Mutations at the interface between an antibody Fv and a DUF2188 protein

The target was a DUF2188 domain-containing protein from Phenylobacterium sp.: MKAVEFRVLPVDGGWMVEGPDGLAPLVLRSGGRAEAKAEALAKAMTATGVDVRVAIFDQARQPVGTKWFWAQERTSRELAAA

The starting Fv was: VH: QVQLQQSGPGLVKPSGTLSLTCAVSGASINDDDWYSWVRQSPGRGLEWIGGIFINRSALYSPSLKSRVTMSVDQPKNQFSLHLTSVTAADTAVYYCARQNPRSDYWGQGTLVTVSS VL: DIQLTQSPSSLSVSVGDRVTITCRASQAVDRALAWYQQKPGKAPKLLLYASRRLASGVPSRFSGSGSGTDFTLTISSLQPEDFATYYCQHISYYYFFGGGTKVEIK

The two are predicted to dock like this:
Amino acid sequence: MKAVEFRVLPVDGGWMVEGPDGLAPLVLRSGGRAEAKAEALAKAMTATGVDVRVAIFDQARQPVGTKWFWAQERTSRELAAA
Amino acid sequence: QVQLQQSGPGLVKPSGTLSLTCAVSGASINDDDWYSWVRQSPGRGLEWIGGIFINRSALYSPSLKSRVTMSVDQPKNQFSLHLTSVTAADTAVYYCARQNPRSDYWGQGTLVTVSS
Amino acid sequence: DIQLTQSPSSLSVSVGDRVTITCRASQAVDRALAWYQQKPGKAPKLLLYASRRLASGVPSRFSGSGSGTDFTLTISSLQPEDFATYYCQHISYYYFFGGGTKVEIK
Repeated sequence: MKAVEFRVLPVDGGWMVEGPDGLAPLVLRSGGRAEAKAEALAKAMTATGVDVRVAIFDQARQPVGTKWFWAQERTSRELAAA
Repeated sequence: QVQLQQSGPGLVKPSGTLSLTCAVSGASINDDDWYSWVRQSPGRGLEWIGGIFINRSALYSPSLKSRVTMSVDQPKNQFSLHLTSVTAADTAVYYCARQNPRSDYWGQGTLVTVSS
Repeated sequence: DIQLTQSPSSLSVSVGDRVTITCRASQAVDRALAWYQQKPGKAPKLLLYASRRLASGVPSRFSGSGSGTDFTLTISSLQPEDFATYYCQHISYYYFFGGGTKVEIK
């Protein structure tokens, strides 16, 4: 299964959240807010059955980390196990 | 069946460069996985060195970032580790890996000794 | 940076015992935590990802729990092939390992 990627990149005047094809990029003034927004979008996208990664860059455009959000599990399966 | 085969010298002189290569068979190197190097020195646990996505930025451990590079040779279906300015503290078994969110494939391990 | 602390550092146990290993992250990693098994002279092998999901081919006696900072790996009934060292790893920003837990025969 191919993972979907969001990227958090510095741009002039802020930080960009760049998503998969068909999603308009977002620009926020704070790196912390851009990262939080990318995570929220990633978590929401896992409901469509895809794994998602968020790649995070520093002010020098060097990668400093990734975060993973796995496709959501079925809740009825979890309840049956209890 | 995906297999990873490591190659490279097991002895490196101090201040030299440690260079290892991992050949992937049974699948092509692709954008959906990351390709990582991990080491384990005697008496210590596993230490993540770094990883790369094909056609994307590499991610390195902050403690090694100034001395490490990783690369992919797509035509040869190989990825490589270069660690410069080595000391005895870099003596370890080095592993390559091909990973995704749900699975992993590992090389056989290479003991690299840094010694005069 | 996020550090992982595993406890205990070692266990002496018997076949059939229930084994619980803990991993604590210095900051929240949500469910971005994996567990690996390593036998002497061998590469690590993924056991669990996303804190509790079994990797392919891993027996159901292995289970995981936790979210945020506190995580456990449980082996419900230890088998002879389960004597090994177990590592947690987070993949939140960087991909650091915990210090390991050695599970030994009593």

The site centred on the target strand from Val64 to Phe69 and the following loop, Trp70 to Glu73. Around them lay the N-terminal residues, Asp51, Arg53 and a helix bearing Glu35, Glu39 and Lys43. Binder residues carry H: or L: for the heavy or light chain, target residues have no prefix, and numbering is sequential along each chain. All structures and outcomes were predicted, and none was measured.

Round 1 introduced L:I91N and L:S92N in CDR-L3 and scored below the starting design. L:Ile91 had packed against Trp68 and Trp70, while L:Ser92 grazed Thr66 and Lys67. A small amide may suit the tryptophans poorly, but the variant could not be placed reliably.

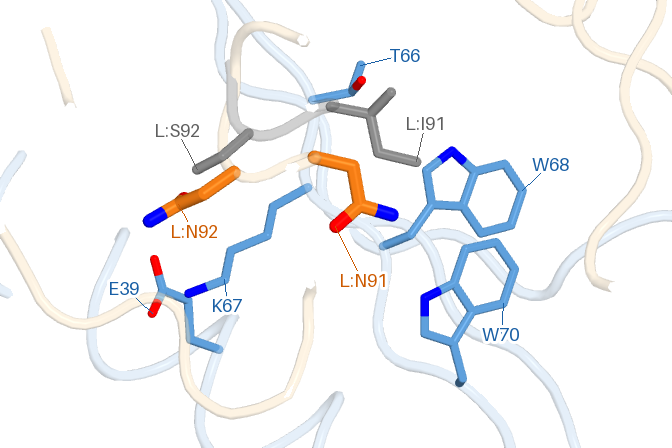
L:I91N and L:S92N near Lys67, Trp68 and Trp70, with old side chains gray, new ones orange and target residues blue. In every panel, a dashed line is a polar contact in that particular model; a bond that most other predictions lack is treated as absent in the text.

Round 2 combined H:R102K with L:A50P, and the predicted effect was negative. H:Arg102 had formed a salt bridge with Asp51, and L:Ala50 had rested on Trp70. Without a dependable model of the variant, the cause remained open.

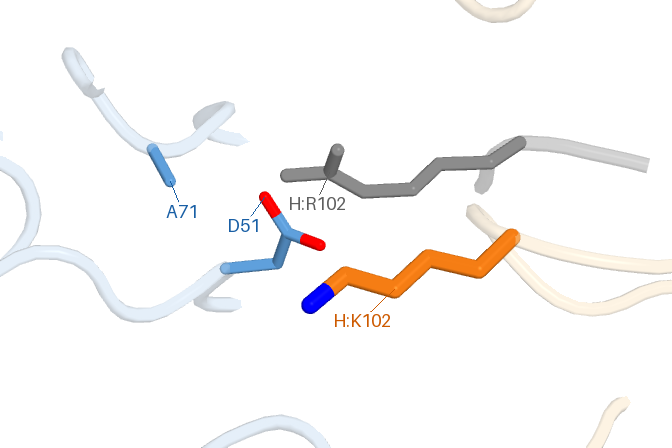
H:R102K with Asp51 and Ala71.

In round 3, H:P101M and L:R31Y were predicted to stabilize the complex, and both were kept. In CDR-H3, methionine retained proline's contacts with both tryptophans and the backbone hydrogen bond to Trp70, while also reaching Asp51 and Arg53. Either residue at L:31 only brushed Trp70, so methionine's reach was the likelier explanation, although it was not tested alone.

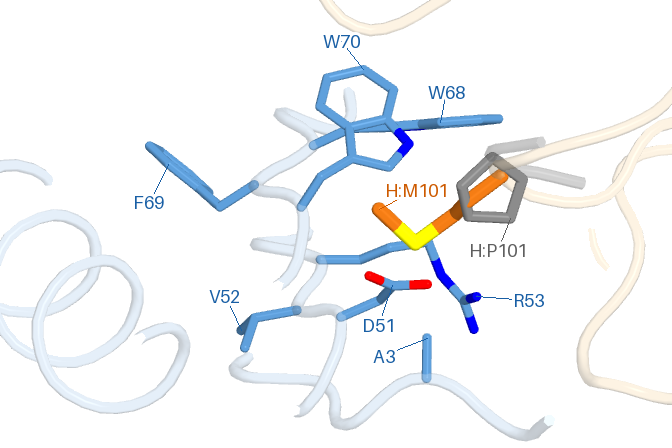
H:P101M among Asp51, Arg53, Trp68 and Trp70.

Round 4, H:R56E with L:Y95F, scored about level with the best design so far and was not adopted. The H:Arg56 salt bridge to Glu5 disappeared, as did the hydrogen bond from L:Tyr95 to Trp68. Phenylalanine packed against Thr66 and Trp68, and H:Met101 gained contact with Phe69, perhaps offsetting these losses.

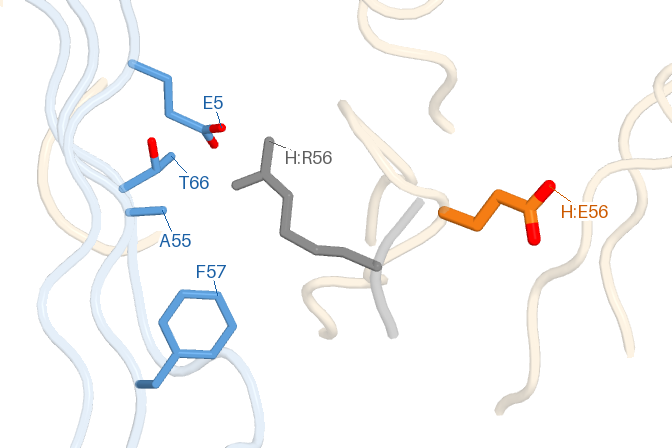
H:R56E with Glu5, Phe57 and Thr66.

For L:D30Q and L:R53K in round 5, the predicted effect was strongly negative. L:Asp30 had paired with Lys43, while L:Arg53 had paired with Glu73 and hydrogen-bonded to the Ala71 backbone. Glutamine lacks the charge and lysine offers fewer hydrogen bonds, but the variant's placement was too uncertain to confirm either explanation.

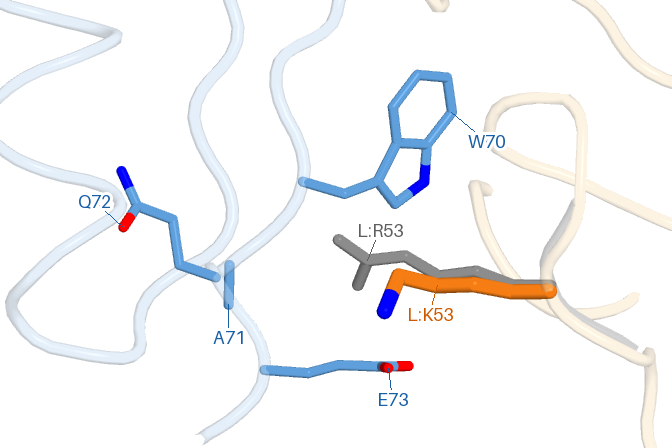
L:R53K laid onto the earlier design's pose, beside Ala71 and Glu73.

Round 6 brought L:I91K and L:Y94L, which scored above the best design so far and were carried forward. L:Lys91 still lay against both tryptophans, as its long aliphatic stem allows, and added a backbone-to-backbone hydrogen bond with Trp68. H:Arg102 also gained contact with Trp70, while L:94 stayed at the fringe of Val64. The new backbone pairing may have contributed.

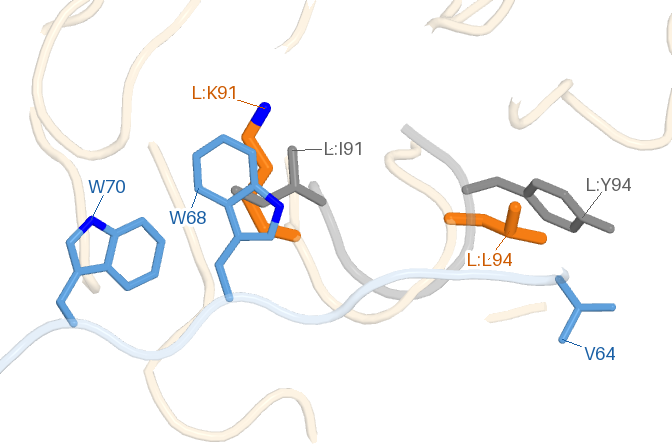
L:I91K and L:Y94L with Val64, Trp68 and Trp70.

In round 7, H:D32K and H:R102K were predicted to destabilize the complex. H:Lys102 preserved arginine's contacts, but H:Lys32 lost the salt bridge to Arg53 and the hydrogen bond to the Ala3 backbone. Neighbouring H:Asp31 also lost its bridge to Lys2, suggesting that this basic patch disfavored added positive charge.

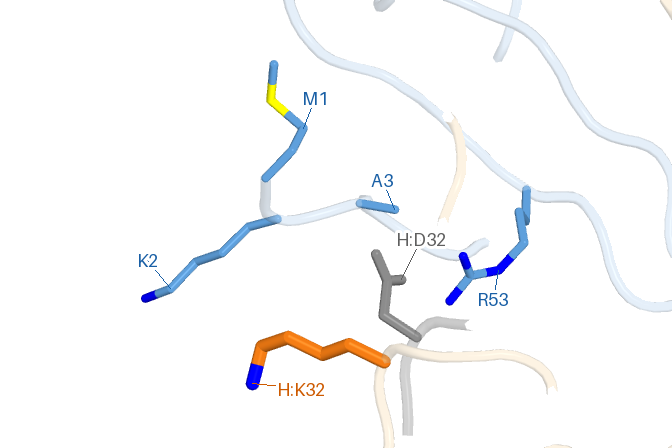
H:D32K with Lys2, Ala3 and Arg53.

Round 8 tested H:N100D and L:R53Y, which scored far below the best design so far. H:100 made only glancing contacts before and after. Tyrosine at L:53 gave up the bonds to Ala71 and Glu73, and the binder shifted on the target. Together with round 5, this suggested a preference for arginine there.

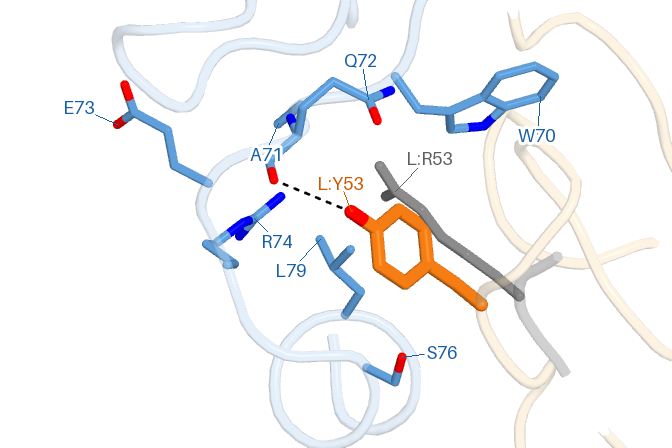
L:R53Y beside Ala71, Gln72 and Glu73.

The predicted effect of L:Y49L and L:S92H in round 9 was strongly negative. The new residues still touched Trp70 and Lys67, respectively, but H:Arg102 left Trp70 and L:Asp30 lost its salt bridge to Lys67. The cost may therefore have arisen indirectly.

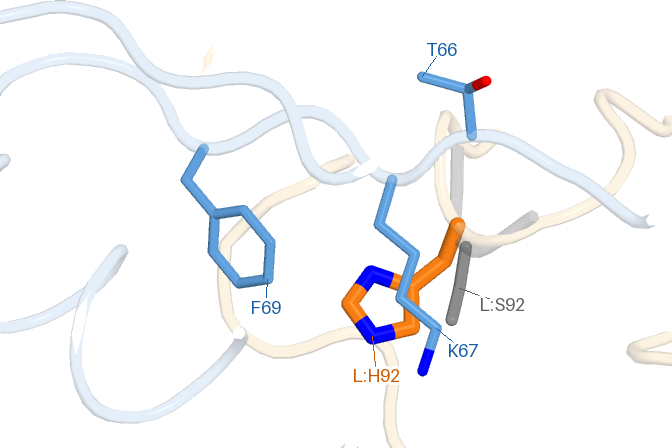
L:S92H with Thr66, Lys67 and Phe69.

Round 10 paired L:A32Y with L:Y93Q and was predicted to destabilize the complex greatly. L:Tyr93 had spanned the helix and strands, touching Glu35, Ile56 and Gly65 to Lys67 and hydrogen-bonding to Glu39 and the Thr66 backbone. Losing that ring, or crowding the tryptophans at L:32, could have been responsible, but no reliable pose emerged.

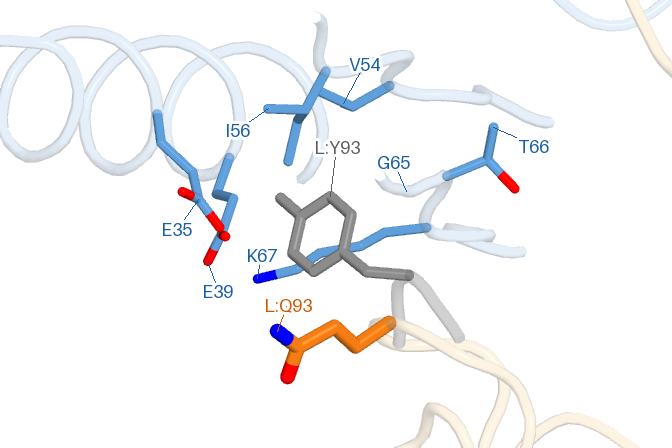
L:Y93Q among Glu35, Glu39, Ile56 and Thr66.

With H:M101I and L:K91V, round 11 scored below the best design so far. Both branched residues kept contact with the tryptophans, but H:Ile101 did not reach Arg53 and L:Val91 lacked the backbone bond to Trp68. H:Asp32 also lost its bridge to Arg53. Longer, unbranched side chains seemed to fit better.

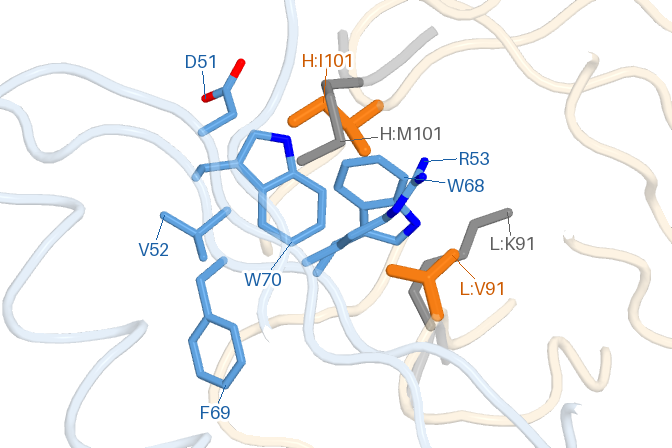
H:M101I and L:K91V with Arg53, Trp68 and Trp70.

In round 12, L:D30E and L:A32G had a large negative predicted effect. L:Asp30 had bridged both Lys43 and Lys67, whereas glutamate held only Lys43, and L:Tyr93 lost its hydrogen bond to Glu39. Since L:32 made little contact either way, the length of the acidic side chain may have mattered.

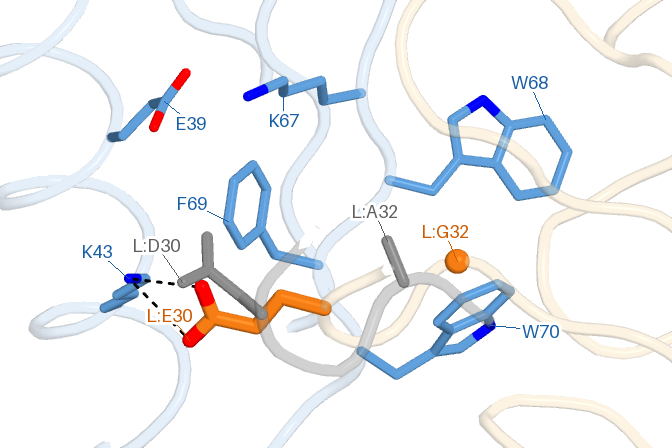
L:D30E and L:A32G with Glu39, Lys43, Lys67 and Trp70.

Round 13, L:Y31W with L:Y93N, scored far below the best design so far and yielded no trustworthy pose. L:Tyr31 had scarcely met Trp70, so loss of the extensive packing by L:Tyr93 was the more plausible cause, in keeping with round 10.

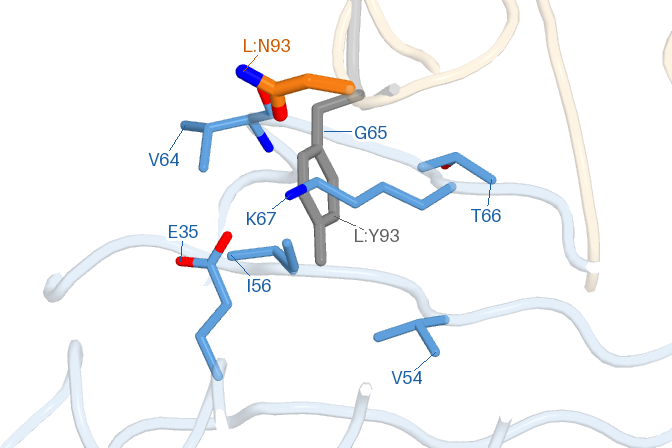
L:Y93N with Glu35, Ile56, Thr66 and Lys67.

In round 14, H:R56E and the reversion H:M101P were predicted to destabilize the complex. H:Glu56 gained a salt bridge to Arg53 but sat near the like-charged Glu5. Proline fell short of Arg53, and H:Asp32 again lost its bridge to that residue, as when methionine was replaced in round 11.

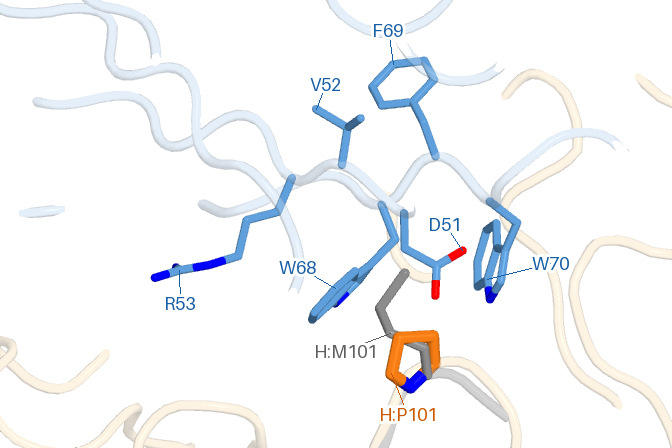
H:M101P with Asp51, Arg53, Trp68 and Trp70.

Round 15 introduced H:W34L and L:S92N; the predicted effect was positive, and both were retained. Leucine maintained the packing against Trp68, while asparagine added a hydrogen bond to Lys67, a plausible source of the gain. In hindsight, the loss in round 1 may have reflected L:I91N or the different background.

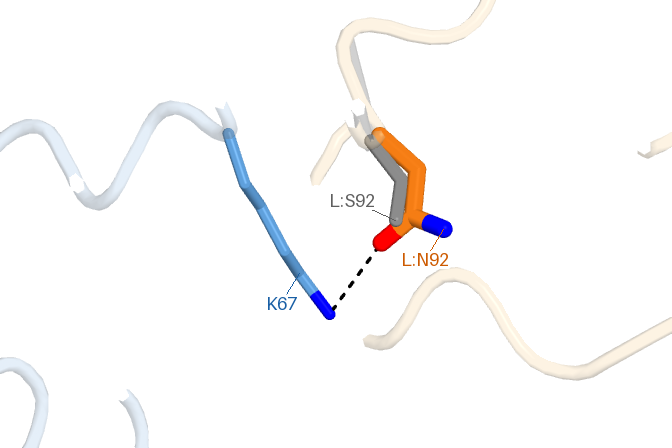
L:S92N beside Lys67.

For H:D31P and L:A32G in round 16, the predicted effect was roughly neutral, and neither was kept. Salt bridges from H:Asp31 to Lys2 and from H:Asp32 to Arg53 vanished, while H:Met101 gained contact with Ala3, so those bridges appeared dispensable here. Glycine remained marginal to the tryptophans, and its tolerance pointed toward L:D30E as the problem in round 12.

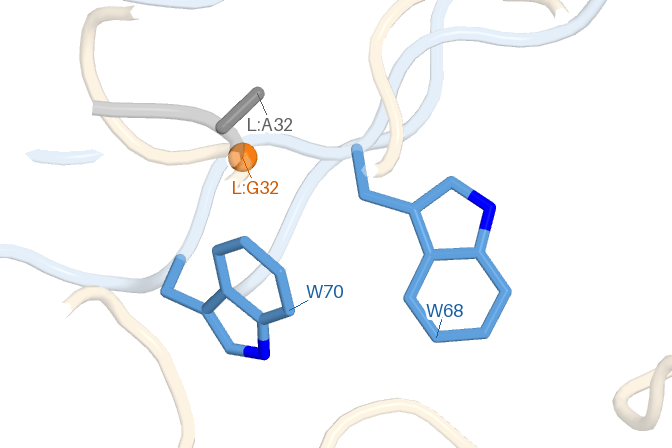
L:A32G with Trp68 and Trp70.

Round 17 combined H:R56E with L:L94Y and scored far below the best design so far. Attraction to Glu5 gave way to a like-charge approach, H:Phe53 lost contact with Thr66 and Trp68, and L:Asp30 lost its bridge to Lys67. L:94 still only skimmed Val64. Because H:R56E had been tolerated in round 4, repulsion alone did not explain so large a loss.

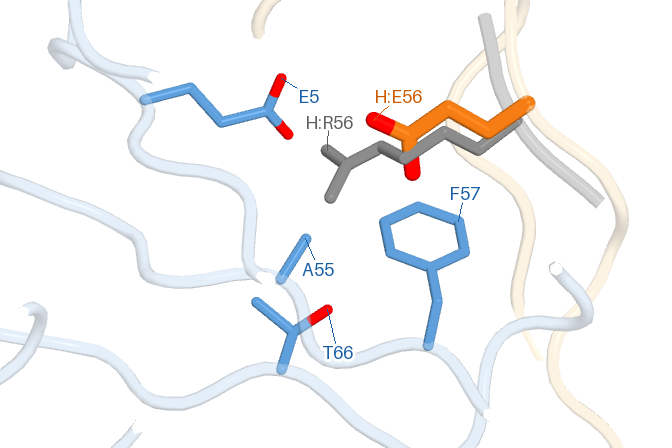
H:R56E with Glu5, Ala55 and Thr66.

The best design overall came from round 15 and scored far above the start. It carried H:W34L, H:P101M, L:R31Y, L:I91K, L:S92N and L:Y94L, and its interface was predicted with confidence: VH: QVQLQQSGPGLVKPSGTLSLTCAVSGASINDDDLYSWVRQSPGRGLEWIGGIFINRSALYSPSLKSRVTMSVDQPKNQFSLHLTSVTAADTAVYYCARQNMRSDYWGQGTLVTVSS VL: DIQLTQSPSSLSVSVGDRVTITCRASQAVDYALAWYQQKPGKAPKLLLYASRRLASGVPSRFSGSGSGTDFTLTISSLQPEDFATYYCQHKNYLYFFGGGTKVEIK

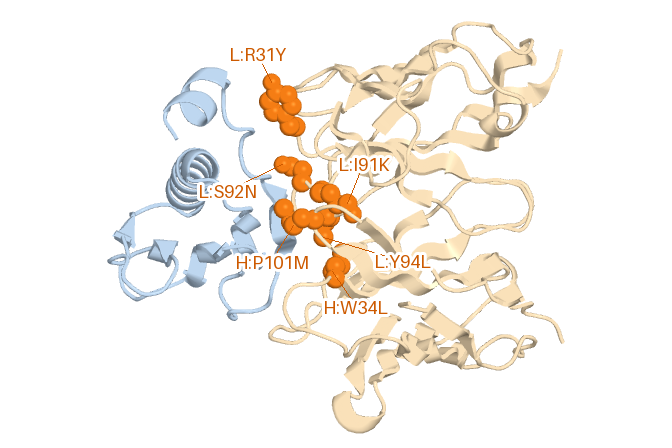
The final complex, with the target pale blue, the binder pale orange and side chains that differ from the start as orange spheres.

Since mutations always came in pairs, preferences at single positions remained inferences. The predictions favored surrounding Trp68 and Trp70 with long, unbranched side chains, methionine at H:101 and lysine at L:91, supported by H:Leu34, H:Arg102, L:Tyr49 and L:Ala50. They also favored tyrosine at L:93 between helix and strands, asparagine at L:92 against Lys67, aspartate at L:30 between Lys43 and Lys67, and arginine at L:53 facing Ala71 and Glu73. Every variant that replaced L:Asp30, L:Arg53 or L:Tyr93 scored far lower, even when the charge was conserved. The predictions also argued against shorter side chains at H:101 and L:91, a positive charge at H:32 and, less consistently, a negative charge at H:56 beside Glu5.